# Antibody Fv design against a lipoprotein loop

A valine stood out at the modelled binding site on the target, a lipoprotein: its hydrophobic side chain followed a lysine, an arginine and a histidine in an otherwise polar loop. The effects reported here, like the structures behind them, were predicted by a model, not measured, and real binding may differ.

Target sequence: MKKFAVVLSVPLLLSACAYFQKNPDAGEPVTDTTTQRSVNDVVACLTQVATSHNAAFKSTAIPQGQMLDFGDSNIIKVRSDNGATTYRFYAGKRHVNNLWIETAGKTCAP

Starting Fv: VH: QVQLVESGGGLVQPGRSLRLSCAASGFTFSKYGMHWVRQVPGKGLEWVSGISNDGSIIVYADFVKGRFTIARDNAKNSLFLQMNSLRAEDTALYYCAKEPGFNRYSPEDGIVWGQGTTVTVSS VL: AIQMTQSPSSLSASVGDRVTITCRTSQTVRKYVNWYQQKPGKAPKLLIYDANKLQSGVPSRFSGSGYGTDFTLTISSLQPEDFATYFCQQDYTYPYAFGQGTKVEIK

Structure prediction before any mutation:
Amino acid sequence: MKKFAVVLSVPLLLSACAYFQKNPDAGEPVTDTTTQRSVNDVVACLTQVATSHNAAFKSTAIPQGQMLDFGDSNIIKVRSDNGATTYRFYAGKRHVNNLWIETAGKTCAP
Amino acid sequence: QVQLVESGGGLVQPGRSLRLSCAASGFTFSKYGMHWVRQVPGKGLEWVSGISNDGSIIVYADFVKGRFTIARDNAKNSLFLQMNSLRAEDTALYYCAKEPGFNRYSPEDGIVWGQGTTVTVSS
Amino acid sequence: AIQMTQSPSSLSASVGDRVTITCRTSQTVRKYVNWYQQKPGKAPKLLIYDANKLQSGVPSRFSGSGYGTDFTLTISSLQPEDFATYFCQQDYTYPYAFGQGTKVEIK
């Protein structure tokens, strides 16, 4: 784990964060909690919950975790942080078919 | 071609009940959320209620909660609004409306409204 | 609930005029405003969604703008078939809400 490898990772990290934070549709998170579940376990749980609602999401790697895109600017960010996992939901446009997303954290990130 | 046809409206006395129906065709009904919207003479458009594709999530406007029940039957491509304890202020043209698709990728993903069914509540 | 206030309530204009209708919301709805056209005896027809996106099949003389609380529908060159009432609507959060309408009369 050399100094130059860390430098290469930092520019990619900053680029990704800057892009997502500049998304004009992104707001403040409506859910911002932590869980002792791993990032992978949270994402696997969200996949099961989404499937039960006949829905899917796109997963994109972000620093220390994953960004889950449910469409219409509904975003969940799941990141490893100091031995726990942060869970942040950024609500976009609300539909009767996507309201389950607002409560998915109670199931998947207790 | 997406079509929504409302029925079940009529003239009723205050305190009585009506059941509105909406027959859907031209799209995969079970994929989309559905709504009731009413147009009140002189006041314009008011959202009434919505129901998710599988019926598991239901929302109501504050003014109708407790009196109206939204339901759907996906096997029959039908949406319903059971309206109990009707009041004069419920007099309106009631529209059935299809939610747009999540990403707007196909012709069936647009917002579509029916022509409405008239409910008149009068003593 | 989010209040939607349209301005003006009505207007008269000539064919070829530029018409501007505004919609103000009582709290932010980000980009999530739709504009509808309604002709007498007909259901509302979607013109603009997500503030500025033109619905398929709608003439390009219709355009929309805005973000947050202030939104505008513009008809760049009014045509005889544009005589109608226009509504803004937010679909950001429940309960969904509509503006009171703007009646456009062709002179």

Numbering is sequential along each chain and follows no antibody scheme. Binder residues are marked VH or VL, and unmarked residues belong to the target. At the start, VH surrounded H95, V96 and N97, while VL met K93, R94 and, in another loop, D25. Each round mutated the template, meaning the best design up to that point.

## Around K93 and V96

Round 1 introduced VL D91->Y in CDR-L3, and predicted affinity was lower. The aspartate had rested against K93 in a salt bridge, which a bulky, neutral tyrosine cannot make. Either charge or size could have mattered, but the variant could not be placed reliably on the target.

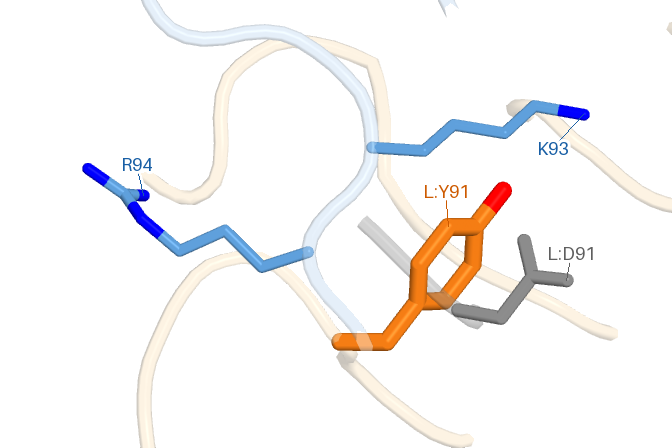
VL D91->Y beside K93 and R94, with the old side chain gray, the new one orange and target residues blue. In every panel, a dashed line is a polar contact in that particular model; the text counts only contacts that most of the models share.

In round 2, VH G33->H in CDR-H1 was predicted to destabilize the complex. The glycine had just grazed V96 and N97, and the mutant's position was uncertain. There may have been too little room for a ring so near the target loop.

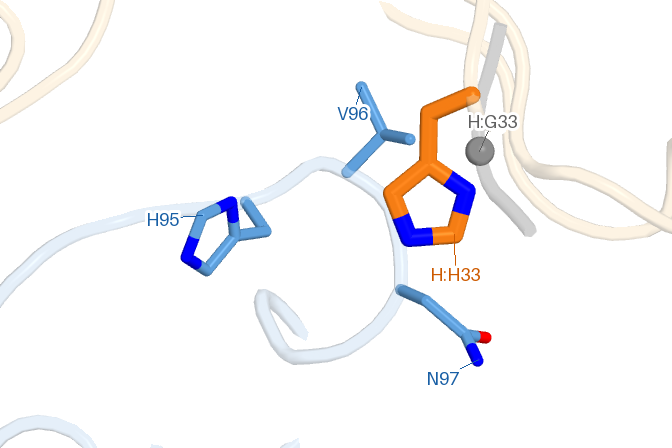
VH G33->H with H95, V96 and N97.

Round 3 combined VH G50->R/S52->N in CDR-H2 and was predicted to be severely damaging. VH G50 had lain at the edge of V96, with VH S52 against it. No dependable binding mode emerged. Crowding around the valine was plausible, though neither mutation could be blamed separately.

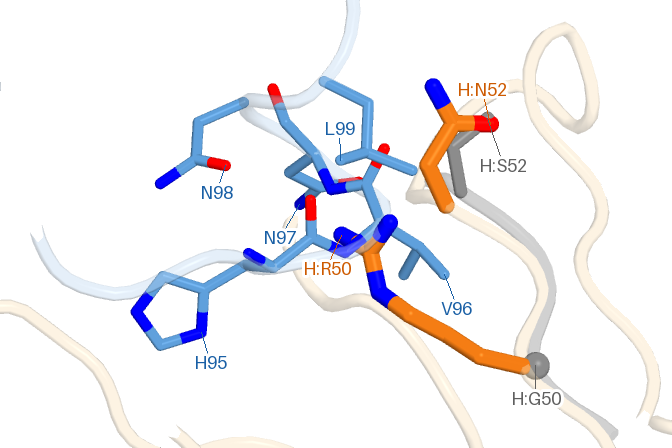
VH G50->R/S52->N laid onto the template's pose, with target residues H95 to L99.

VH I51->H, in round 4, left predicted affinity about the same and was not kept. Both side chains only brushed V96, although VL Y32 gained contact with G92. This CDR-H2 position apparently contributed little to the interface.

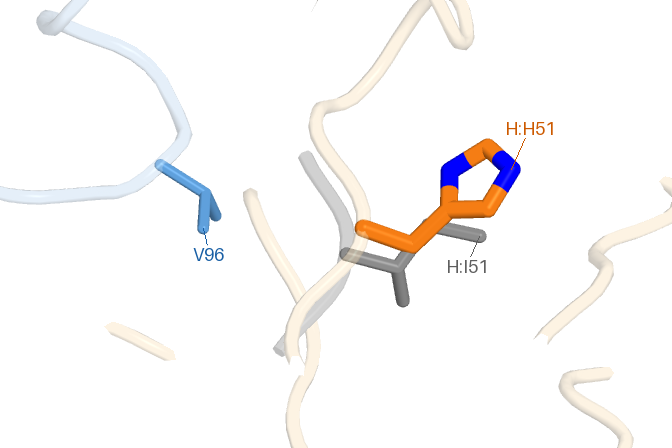
VH I51->H near V96.

Round 5 paired VH I57->V/F102->L, which was predicted to be tolerated but did not replace the template. In CDR-H2, the shorter valine kept L99 and lost W100. In CDR-H3, leucine kept H95 but gave up the phenylalanine's contacts with F70, G71 and N98. That extra packing therefore seemed dispensable.

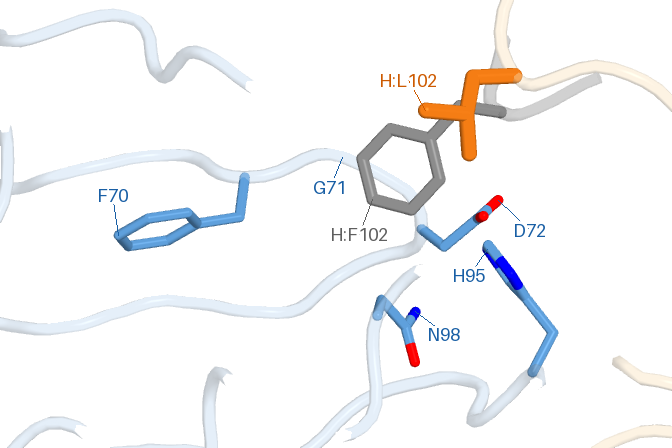
VH F102->L with F70, G71, D72, H95 and N98.

With VH S52->F/VL D91->N in round 6, predicted affinity was far lower. The pair put a large ring where serine had met V96 and removed the charge facing K93. The model gave no trustworthy arrangement, and either change could have been responsible.

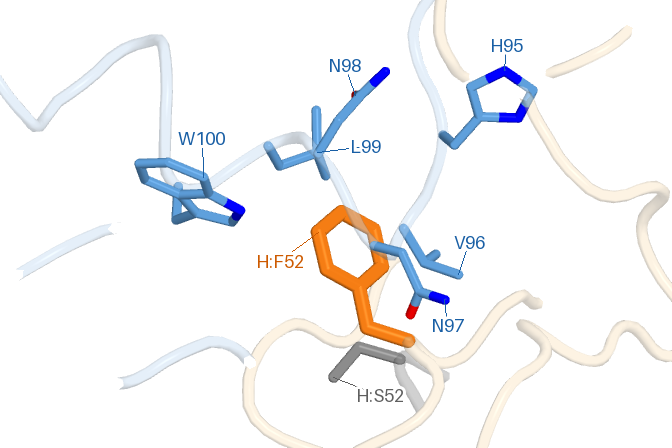
VH S52->F laid onto the template's pose, with target residues H95 to W100.

Round 7 tested VH S52->V alone, and it was predicted to be damaging. The new contacts could not be read with confidence. Valine replaces serine's hydroxyl with a methyl group and adds a branch, so even modest bulk beside V96, or the loss of polarity, appeared unwelcome.

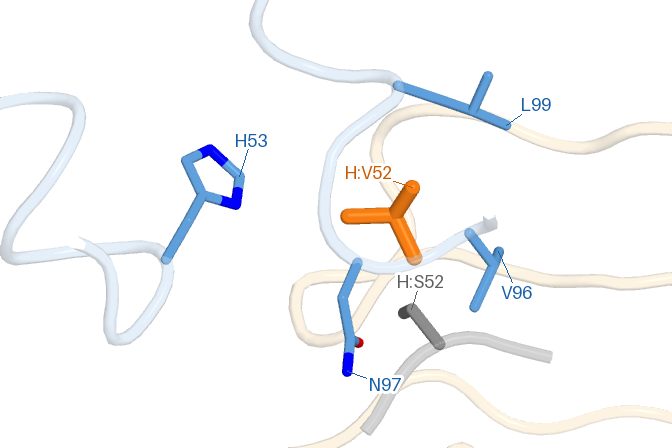
VH S52->V with H53, V96, N97 and L99.

## CDR-L3, CDR-H3 and their neighbours

In round 8, VL Y94->P was predicted to stabilize the complex, and the variant became the template. Proline preserved the tyrosine's packing against R94 and H95 but not its hydrogen bond to the V96 backbone. VH F102 also lost contact with H95 and N98. These losses did not explain the gain; proline may have stiffened CDR-L3 in a suitable shape.

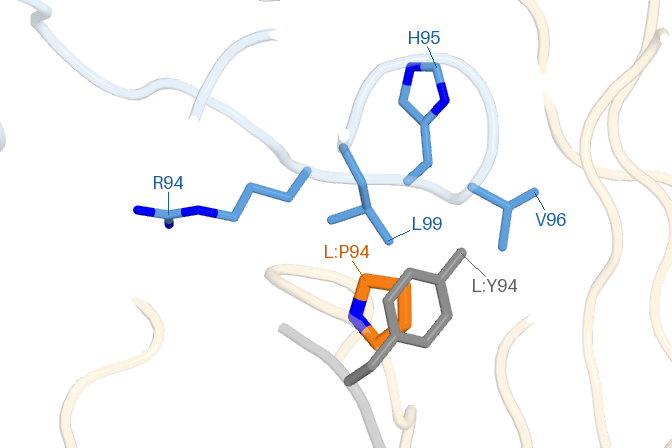
VL Y94->P with R94, H95, V96 and L99, the old binder laid onto the new pose.

Round 9 brought VH P100->D/F102->E into CDR-H3; predicted affinity was higher, and both were carried forward. Where proline had made no lasting contact, VH D100 formed a salt bridge with K93 and a hydrogen bond to H95. VH E102 only skimmed F70, G71 and D72, much as the phenylalanine had skimmed D72. The Fv shifted, losing the bridge from VL K31 to D25 and the packing of VL T93 against R94. An acid plausibly suited the basic loop, but neither mutation was tested alone.

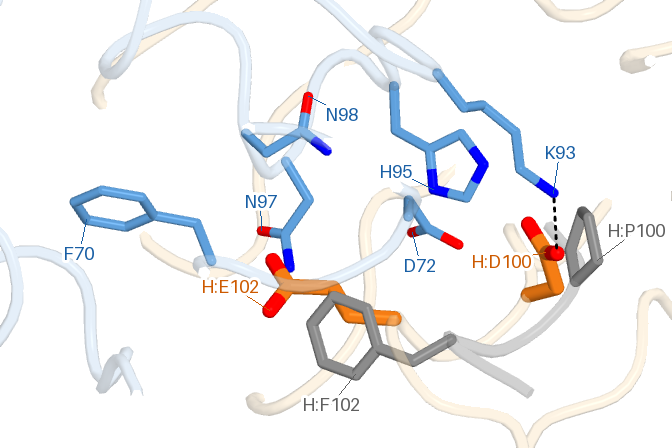
VH P100->D/F102->E with F70, D72, K93 and H95.

Round 10, VL T93->D/Y96->V in CDR-L3, was predicted to destabilize the complex greatly. Aspartate turned a marginal contact with R94 into a salt bridge, but valine lost the tyrosine's hydrogen bonds to the R94 and V96 backbone. VH D100 also lost its links to K93 and H95. The new charge pair apparently could not make up for these losses.

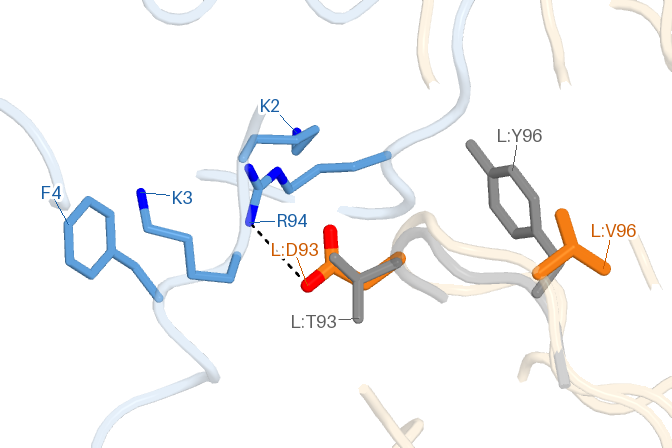
VL T93->D/Y96->V with K2, K3, F4 and R94, the old binder laid onto the new pose.

After VH G33->L/N103->E in round 11, predicted affinity was much lower. The Fv moved: leucine met F20 and P63 instead of V96 and N97, while glutamate engaged K77 and Y90 instead of lying near D72. VH H35 left V96, and VH K31 and VH N53 lost their hydrogen bonds to N97. As in round 2, a side chain at VH position 33 may have crowded the target loop, though the second mutation clouded the comparison.

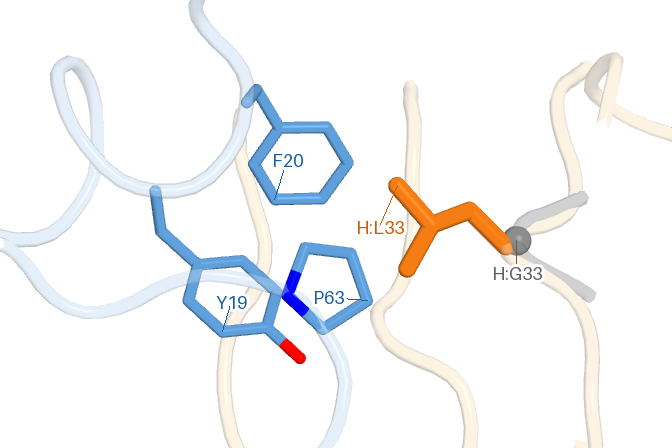
VH G33->L with Y19, F20 and P63, the old binder laid onto the new pose.

Round 12 made VL Y92->Q in CDR-L3, a mutation predicted to be damaging. Glutamine retained the main-chain pairing with R94 but lost a further hydrogen bond to it, along with the packing against G92 and R94. Although VL T93 regained contact with R94, the flat aromatic surface seemed to matter more.

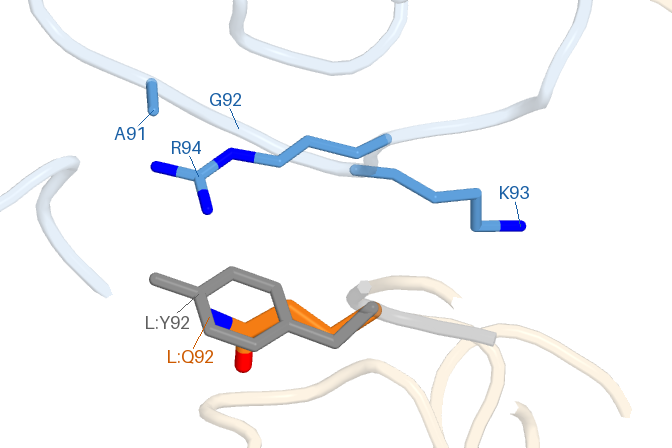
VL Y92->Q with A91, G92, K93 and R94.

## VH beside N97 and D72

VH S52->Y, in round 13, was predicted to be strongly destabilizing. Serine had been only lightly in touch with V96 and N97, and the tyrosine variant had no reliable placement. Light contact evidently need not mean spare room.

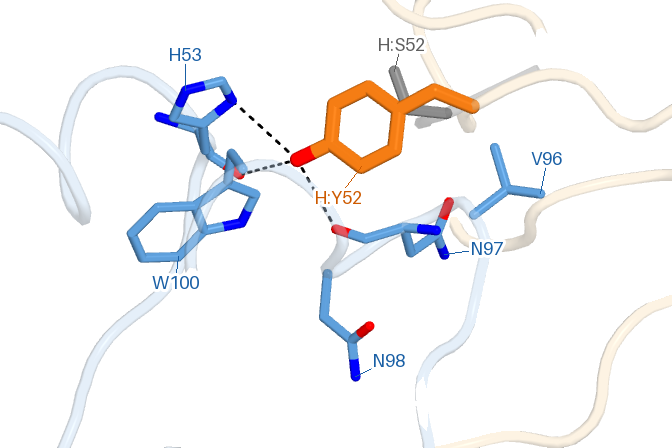
VH S52->Y with H53, V96, N97, N98 and W100.

Round 14 tried VH E102->S, which was predicted to be advantageous and entered the template. Unlike glutamate, serine hydrogen-bonded to D72, and neighbouring VH N103 gained hydrogen bonds to the same residue. VH D100 lost its K93 salt bridge and its side-chain bond to H95, while VH R104 no longer sat near the like-charged K93. Replacing an acid beside D72 with a small hydrogen-bond donor probably helped.

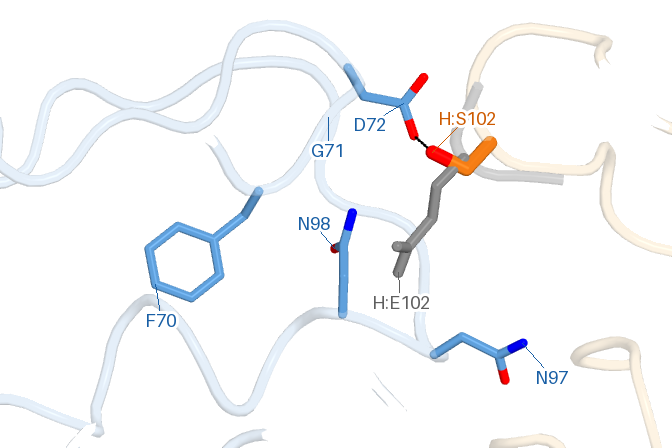
VH E102->S with F70, G71, D72, N97 and N98.

Round 15 repeated VH S52->V on this template, and predicted affinity was lower. Valine settled against N97, and VH G33 lost its backbone hydrogen bond to that residue. VH E99 and VL Y96 gained contacts with V96, and VL D91 a salt bridge with K93, but these apparently did not offset the disturbance at N97.

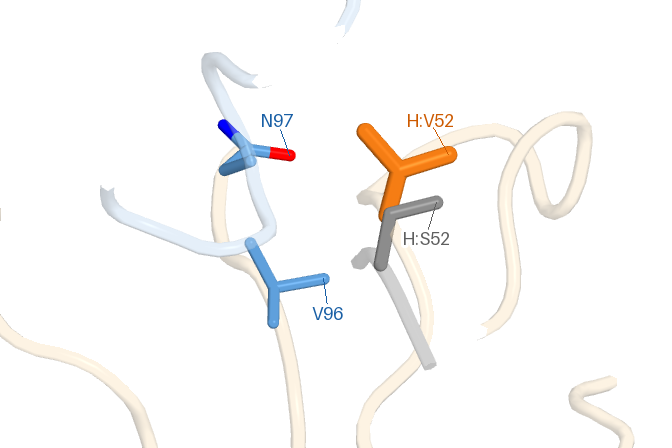
VH S52->V with V96 and N97.

## The interface as a whole

The best design came from round 14 and carried VH P100->D/F102->S and VL Y94->P relative to the start. Its predicted affinity was far higher than that of the starting Fv, with moderate confidence in the modelled interface.

Final Fv: VH: QVQLVESGGGLVQPGRSLRLSCAASGFTFSKYGMHWVRQVPGKGLEWVSGISNDGSIIVYADFVKGRFTIARDNAKNSLFLQMNSLRAEDTALYYCAKEDGSNRYSPEDGIVWGQGTTVTVSS VL: AIQMTQSPSSLSASVGDRVTITCRTSQTVRKYVNWYQQKPGKAPKLLIYDANKLQSGVPSRFSGSGYGTDFTLTISSLQPEDFATYFCQQDYTPPYAFGQGTKVEIK

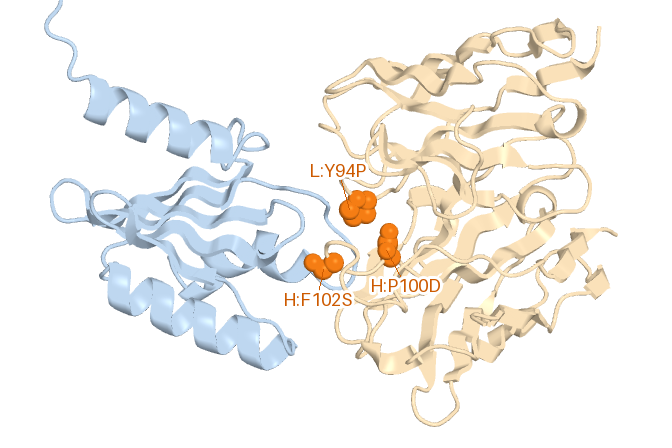
The whole final complex, with the target pale blue, the binder pale orange and side chains that differ from the start as orange spheres.

The predictions favored a close fit around the loop from K93 to N97. VH H35 lay against V96, VH E99 and VL Y96 hydrogen-bonded to the loop's backbone, and the main chain of VH K31, VH G33 and VH N53 held N97. An aromatic ring was preferred at VL 92, against G92 and R94, and an aspartate at VL 91, beside K93, although VL D50 supplied the final salt bridge to that lysine. VL R30 and VL K31 paired with D25.

The model also favored proline at VL 94 and a small polar residue at VH 102 facing D72, alongside aspartate at VH 100, whose own contribution was never isolated. It disfavored replacing VL Y96 or VH G50, though each was changed only as part of a pair. The clearest thing to avoid was added bulk beside V96 and N97: every variant that enlarged VH G33 or VH S52 was predicted to bind less well.